Variants of a minibinder against a Eubacteriales acetyltransferase domain protein

The target is an acetyltransferase domain protein from Eubacteriales.

Target sequence: MSNIIIREYKTQDWPRIEEIHDCARKIELQFAGLEDAFIPFAQAAIDEGLFDYTVVVGQLNDSVVGFVAYSEDEIAWIYVDPSVMRQGIGKSLVKHAIENTTCRPLMLEVLVGNEPALRLYEAMGFETLEILSGSMPGNESFKVSVHSMQLKTA

Starting binder sequence: MDVKTIARATLDFRIALELRRIDGRYYLVLLFDDEVQAPREMPDRRAAEAKLRRQGVGAYLNGRARKPTVVYLDGGEPHEENLLALR

The two are predicted to dock like this:
Amino acid sequence: MSNIIIREYKTQDWPRIEEIHDCARKIELQFAGLEDAFIPFAQAAIDEGLFDYTVVVGQLNDSVVGFVAYSEDEIAWIYVDPSVMRQGIGKSLVKHAIENTTCRPLMLEVLVGNEPALRLYEAMGFETLEILSGSMPGNESFKVSVHSMQLKTA
Amino acid sequence: MDVKTIARATLDFRIALELRRIDGRYYLVLLFDDEVQAPREMPDRRAAEAKLRRQGVGAYLNGRARKPTVVYLDGGEPHEENLLALR
Repeated sequence: MSNIIIREYKTQDWPRIEEIHDCARKIELQFAGLEDAFIPFAQAAIDEGLFDYTVVVGQLNDSVVGFVAYSEDEIAWIYVDPSVMRQGIGKSLVKHAIENTTCRPLMLEVLVGNEPALRLYEAMGFETLEILSGSMPGNESFKVSVHSMQLKTA
Repeated sequence: MDVKTIARATLDFRIALELRRIDGRYYLVLLFDDEVQAPREMPDRRAAEAKLRRQGVGAYLNGRARKPTVVYLDGGEPHEENLLALR
């Protein structure tokens, strides 16, 4: 039986979460027809301020297979190794962020077209507040639409 | 090619973010074990410095950096500034 272990990010995880991000982000962008908007992990980390957030990783069978970055009121990053999707890793990472934050609403954004992620967040109690359109941060020639989603105080 | 490292923040034990000027243009450069991972050009020094300082604070507040500081390297002697100190 596979165990999903959630733990704090450690420095040695950097190369692995870089690999996870770069694989998973490309697929996410394909869902939205934005394949050409891809930005490598290190650049995205500079642009979006990865280390402004709490970062935790998900392990499956001693391998890091996903990560989430969150603050008290936002889930800003979440990626799962595409090779192990649908094994509950995304749910476990989101559950961890919900359980370890106190501010509500807790906010996140999902690319329009990313139906698997949208369904996951809805199942966990998030609801779309609105759909926002704008330029992609760090790559402003690309227009993007996102579901702005919230988890209200229950 | 004229490269000058202006400032550095520690984001993690093995990760640093540096503000560099390269041929008159400003970059934030992320380093893992002192190896450049990817440079990101910034519009000007002020924008680069603001982002560097914000991320240095963030790394400290999230327990990854020991101090909320930036080390300035462009004045001969390294000068460490505490980003959360009162003025």

All structures and binding outcomes described here are computed predictions, not measurements.

1. Problem: What does R64P, in a binder loop, do to the starting design? Solution: Predicted binding is essentially unchanged, and the start remains the incumbent. Arginine rests against target F51 and V55 and hydrogen-bonds to the Y53 backbone, whereas proline, which has no donor, simply meets target Y9 and F51. Binder L11 and I15 also leave F51, and binder N62 loses a bond to target T54, at no evident net cost.

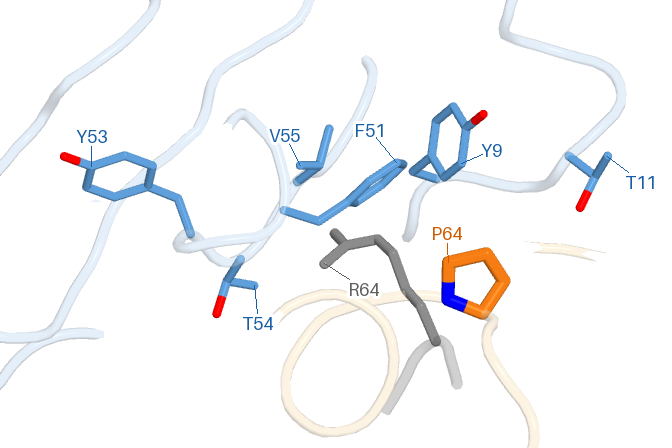
R64P beside target Y9, F51, Y53 and V55, with the old side chain gray, the new one orange and target residues blue. Only one of the repeated predictions is pictured each time, with dashes for its possible hydrogen bonds; the description keeps to bonds found in a majority of the models.

2. Problem: How does L28D/N62M, in the binder's third strand and first helix, compare? Solution: It is inferior by the score. In the incumbent, L28 touches target I46, while N62 hydrogen-bonds to the target backbone at F51, D52 and T54. The variant cannot be placed reliably. A charge beside isoleucine or the loss of the amide could each be responsible.

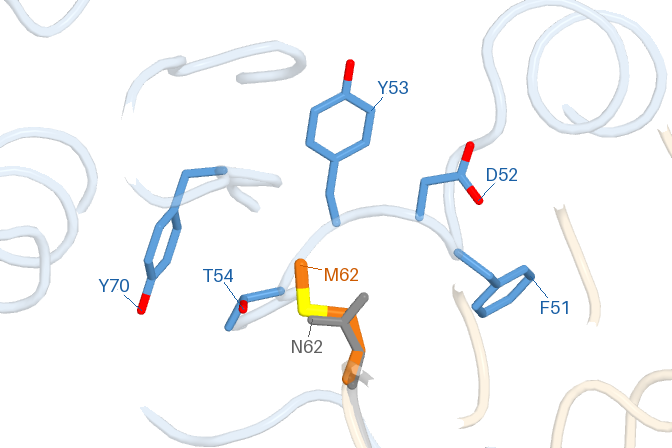
N62M near target F51, D52, Y53 and T54, with the variant laid onto the earlier design's pose.

3. Problem: What follows from the binder loop swap F13W? Solution: It is predicted to be harmless, but brings no clear gain and is not kept. Phenylalanine only grazes target T11, and the larger indole settles against it. That extra contact with a small polar residue appears to count for little.

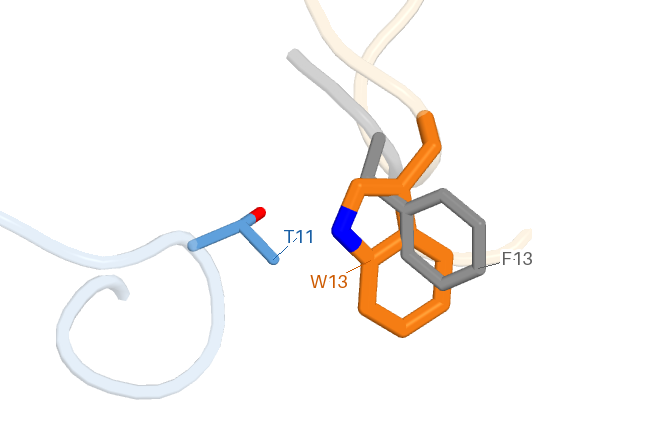
F13W beside target T11.

4. Problem: How does D12L/N62W, in the binder's first strand and first helix, fare? Solution: The pair is predicted to weaken binding. No dependable pose emerges, so only the old contacts offer clues. Leucine cannot reproduce the hydrogen bond from D12 to target T11, and bulky tryptophan is unlikely to match asparagine's bonds to the target backbone. Either loss could matter.

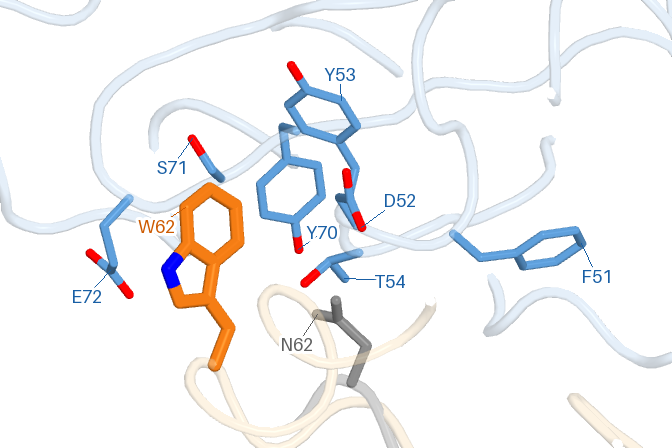
N62W near target F51, D52, Y53, T54 and Y70, with the variant superimposed on the earlier design's pose.

5. Problem: What is the effect of P39Q in the binder's fourth strand? Solution: Predicted binding is greatly improved, and this variant becomes the incumbent. Proline just brushes target Q43, and glutamine just brushes target I46. Binder R40 gains contact with Q43, while binder L17 and K51 lose their packing against I46. These changes do not explain so large a gain. Possibly the strand benefits from exchanging proline for a residue with a backbone NH.

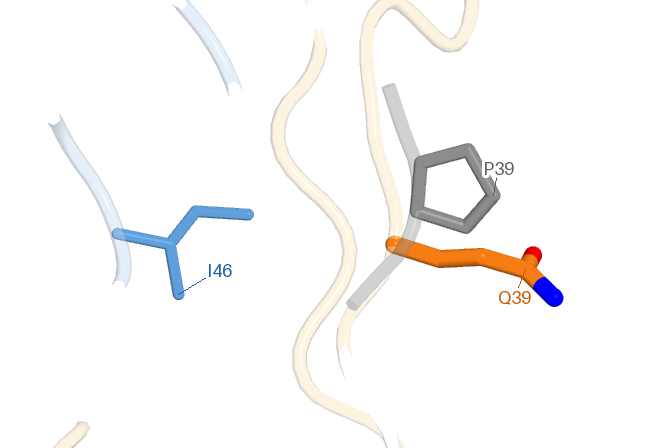
P39Q beside target I46.

6. Problem: With Q39 in place, what does R54Y/N62Q do in the binder's first helix? Solution: Predicted binding is reduced. Tyrosine leans on target D52, which R54 scarcely reaches in this incumbent. Glutamine retains asparagine's hydrogen bonds to target D52 and T54. Elsewhere, packing is lost between binder R40 and target D47, and between binder R64 and target Y9. Removing a positive charge near D52 or lengthening the amide side chain may be the cost.

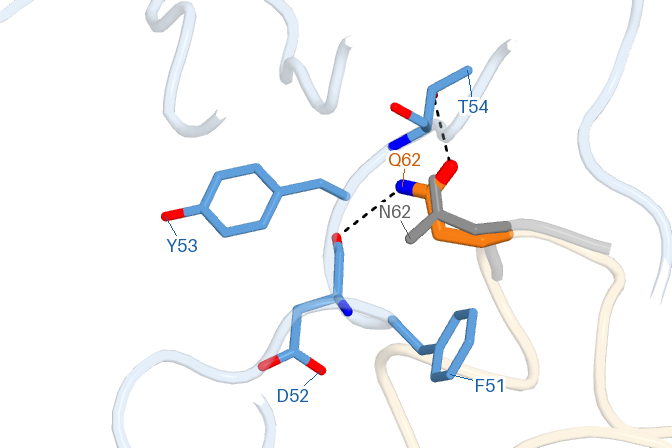
N62Q with target F51, D52, Y53 and T54.

7. Problem: Where does R14E/N62H, in a binder loop and the first helix, stand? Solution: It is inferior to the incumbent by the score. Arginine lies against target T11, but glutamate hardly reaches it. Histidine keeps hydrogen bonds to target T54 and the D52 backbone, yet lacks asparagine's bond to the T54 backbone. The ring may fit this stretch less well, although its effect cannot be separated from the charge reversal.

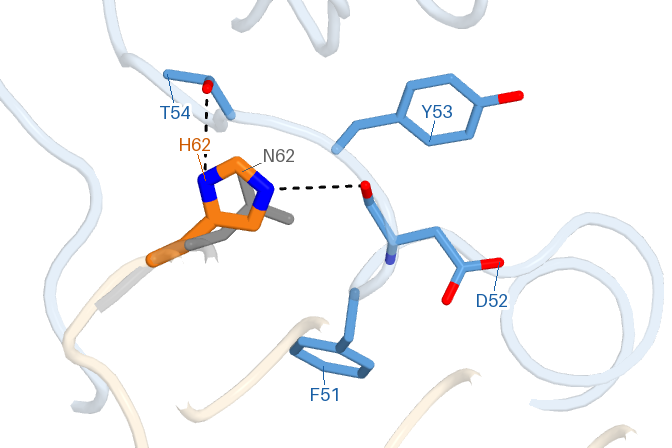
N62H with target F51, D52, Y53 and T54.

8. Problem: What happens with R64F in the binder loop? Solution: The swap is predicted to strengthen binding and joins Q39 in the incumbent. Phenylalanine gives up arginine's hydrogen bonds to the backbone of target F51 and Y53, keeps contact with Y9 and F51, and adds V55. This largely nonpolar patch plausibly suits an aromatic ring. Meanwhile, binder Q39 gains a backbone hydrogen bond to target Q43, and binder R40 stops packing against target I46 and D47.

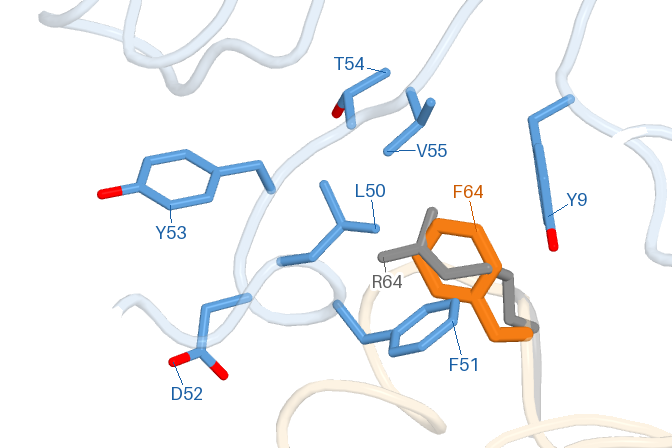
R64F among target Y9, F51, Y53 and V55.

9. Problem: How does the binder respond to L30A in its third strand? Solution: Predicted binding is sharply reduced. Leucine spans target W14 and I46, whereas alanine reaches only I46. With no other swap involved, the likely cause is lost hydrophobic packing against the tryptophan.

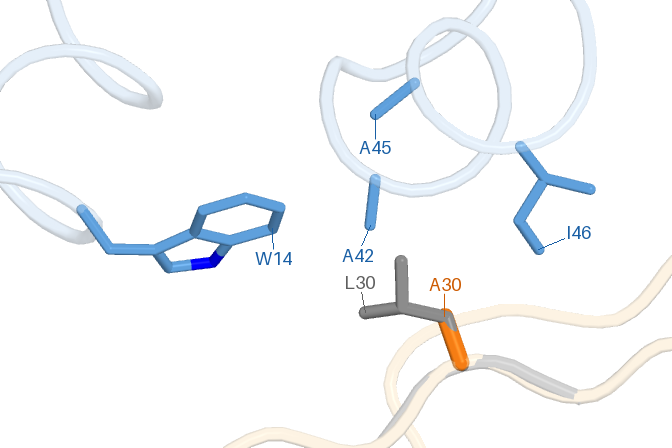
L30A with target W14, A42, A45 and I46.

10. Problem: What comes of pairing two binder loop swaps, F13D/F64P? Solution: The variant is superior by the score, and both swaps are carried forward. Aspartate, like phenylalanine before it, only skims target T11. Proline holds target Y9 and F51 but releases V55. Binder R40 again packs against target I46 and D47, binder A59 packs against F51, and binder Q39 loses its backbone bond to target Q43. These indirect changes may contribute, but neither swap can be credited alone, and proline at 64 was neutral against arginine in variant 1.

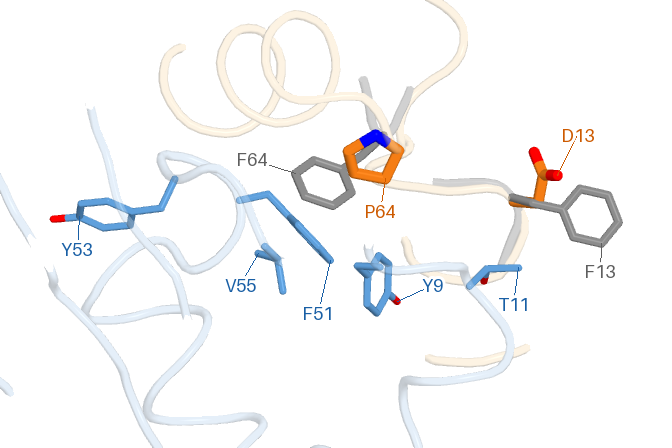
F64P and F13D with target Y9, T11, F51, Y53 and V55.

11. Problem: What does F32M/A59D, in the binder's third strand and first helix, do? Solution: It is predicted to be very harmful. The incumbent's F32 covers target W14 and P15, and its A59 sits against target F51. The variant has no trustworthy pose. Losing a flat ring at one hydrophobic patch and bringing a charge to another are both plausible causes.

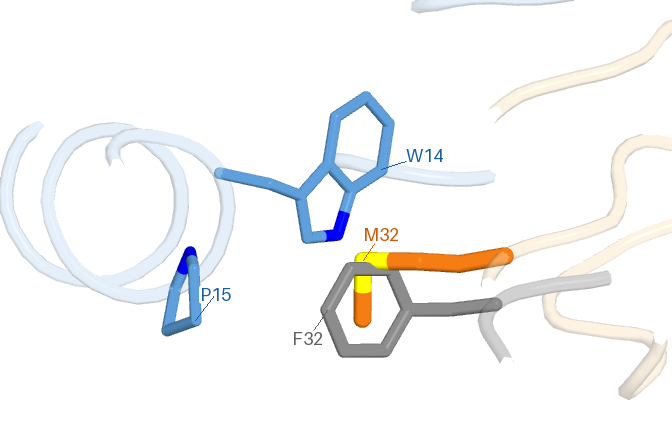
F32M beside target W14 and P15.

12. Problem: How does R40L/K51F, in the binder's fourth strand and first helix, compare? Solution: It is far inferior by the score. R40 forms a salt bridge with target D47 and hydrogen-bonds to the target G138 backbone, while K51 bonds to the D47 backbone. The replacements offer only packing, leucine against target Q43 and I46 and phenylalanine against I46 and D47. The binder also shifts, and its L11 leaves target F51. The acidic D47 probably favors positively charged partners.

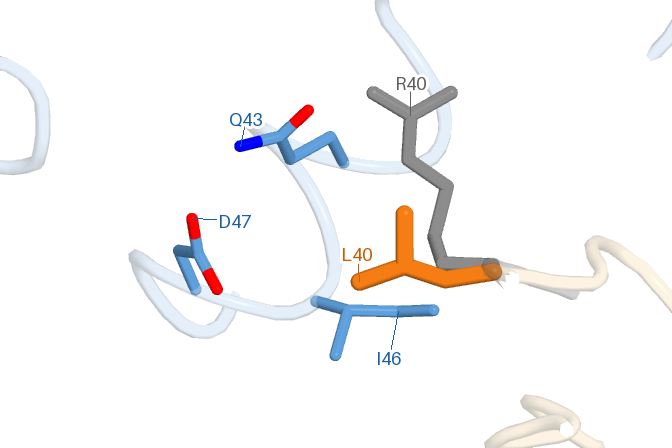
R40L with target Q43, I46 and D47, the old binder laid onto the new pose.

13. Problem: What results from L28V/G58V, in the binder's third strand and first helix? Solution: The pair is predicted to weaken binding greatly. V28 nearly loses leucine's contact with target I46. V58 presses on target D52, where glycine only grazed F51 and D52. Some hydrogen bonds are gained elsewhere, but binder R40 loses packing against target Q43 and D47. Shorter reach at 28 or a branched side chain in the helix could explain the drop.

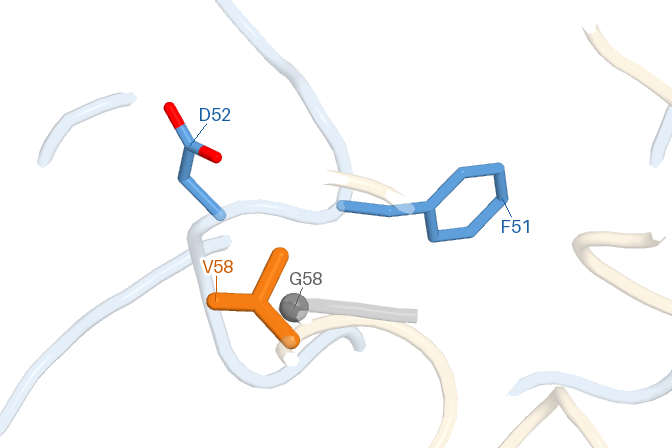
G58V beside target F51 and D52.

14. Problem: What is the effect of Q55V in the binder's first helix? Solution: Predicted binding is much reduced. Glutamine hydrogen-bonds to the backbone of target I46 and rests against G49, while valine makes only faint contact with target D52. Binder L28 also loses I46. Although binder K51 picks up a bond to the I46 backbone, this apparently cannot replace glutamine's reach and polar tip.

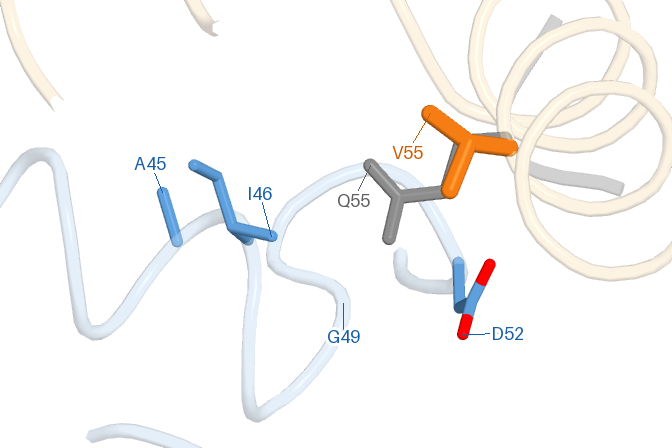
Q55V with target A45, I46, G49 and D52.

15. Problem: How does L11F, in the binder's first strand, fare? Solution: It is predicted to be harmful. Both side chains contact target F51, but with phenylalanine, binder A59 loses its packing against F51, binder D12 its hydrogen bond to target Y9, and binder R40 its packing against target D47. The larger ring seems to disturb the fit without adding a partner.

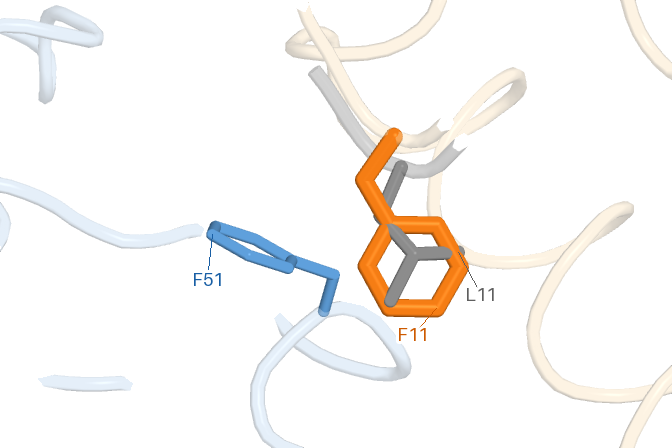
L11F beside target F51.

16. Problem: What does G58W/N62M do in the binder's first helix? Solution: Predicted binding is severely reduced, and the variant's placement is too uncertain to assign contacts. G58 lies close to target F51 and D52, where tryptophan may not fit. Methionine also cannot supply asparagine's hydrogen bonds to target F51, D52 and T54. The share of each swap is unknown.

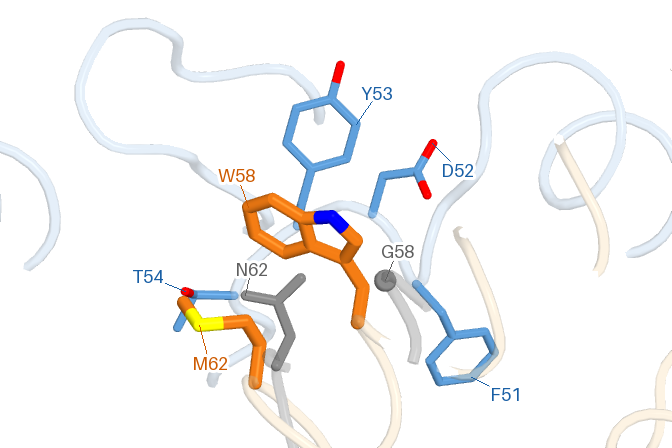
N62M and G58W with target F51, D52, Y53 and T54.

17. Problem: What follows from the binder loop swap R14S? Solution: Predicted binding is about the same, so the incumbent stays. Serine replaces arginine's packing against target T11 with a hydrogen bond, and binder A59 gains a backbone bond to target F51. The trade appears even, suggesting that position 14 does not need a positive charge.

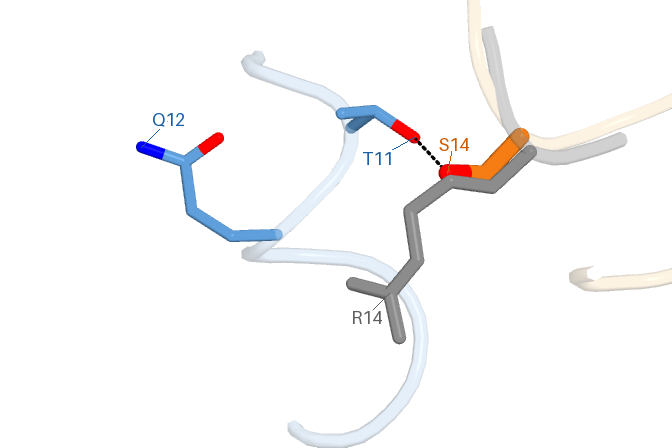
R14S beside target T11 and Q12.

The best design overall is variant 10, which carries F13D/P39Q/R64P relative to the start and is far superior to it by the score, with a confidently predicted interface.

Final binder sequence: MDVKTIARATLDDRIALELRRIDGRYYLVLLFDDEVQAQREMPDRRAAEAKLRRQGVGAYLNGPARKPTVVYLDGGEPHEENLLALR

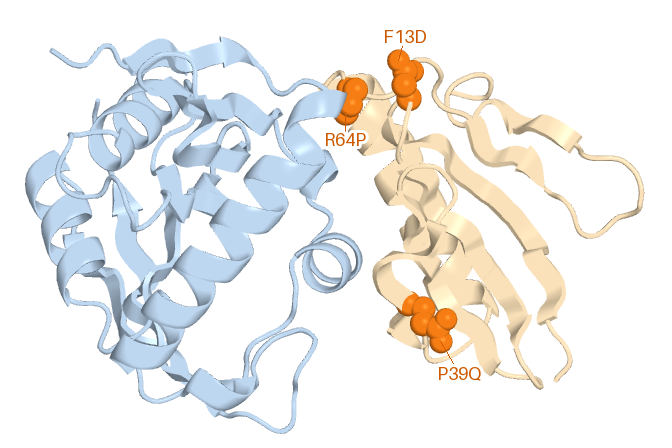
The whole final complex, with the target pale blue, the binder pale orange and side chains that differ from the start as orange spheres.

The predictions favor a binder that covers target W14, I46 and F51 with well-sized hydrophobic side chains, here L11, I15, L28, L30, F32 and A59. Single swaps support leucine over alanine at 30 and over phenylalanine at 11. Beside target Y9 and F51, binder position 64 accepts a nonpolar ring, either phenylalanine or proline. Glutamine is strongly preferred to proline at binder position 39 despite making little contact, while positions 13 and 14 tolerate varied side chains.

Around this core, the predictions favor polar binder residues: Q55 reaching the target I46 backbone, R40 and K51 at target D47, R54 at target D52, D12 at target T11, and N62 along target F51 to T54. Of these, only Q55 is tested alone, though every pair that replaces N62 lowers predicted binding. The predictions argue against making these polar positions hydrophobic and, on the evidence of paired swaps, against acidic residues at binder positions 28 and 59 or added bulk at G58.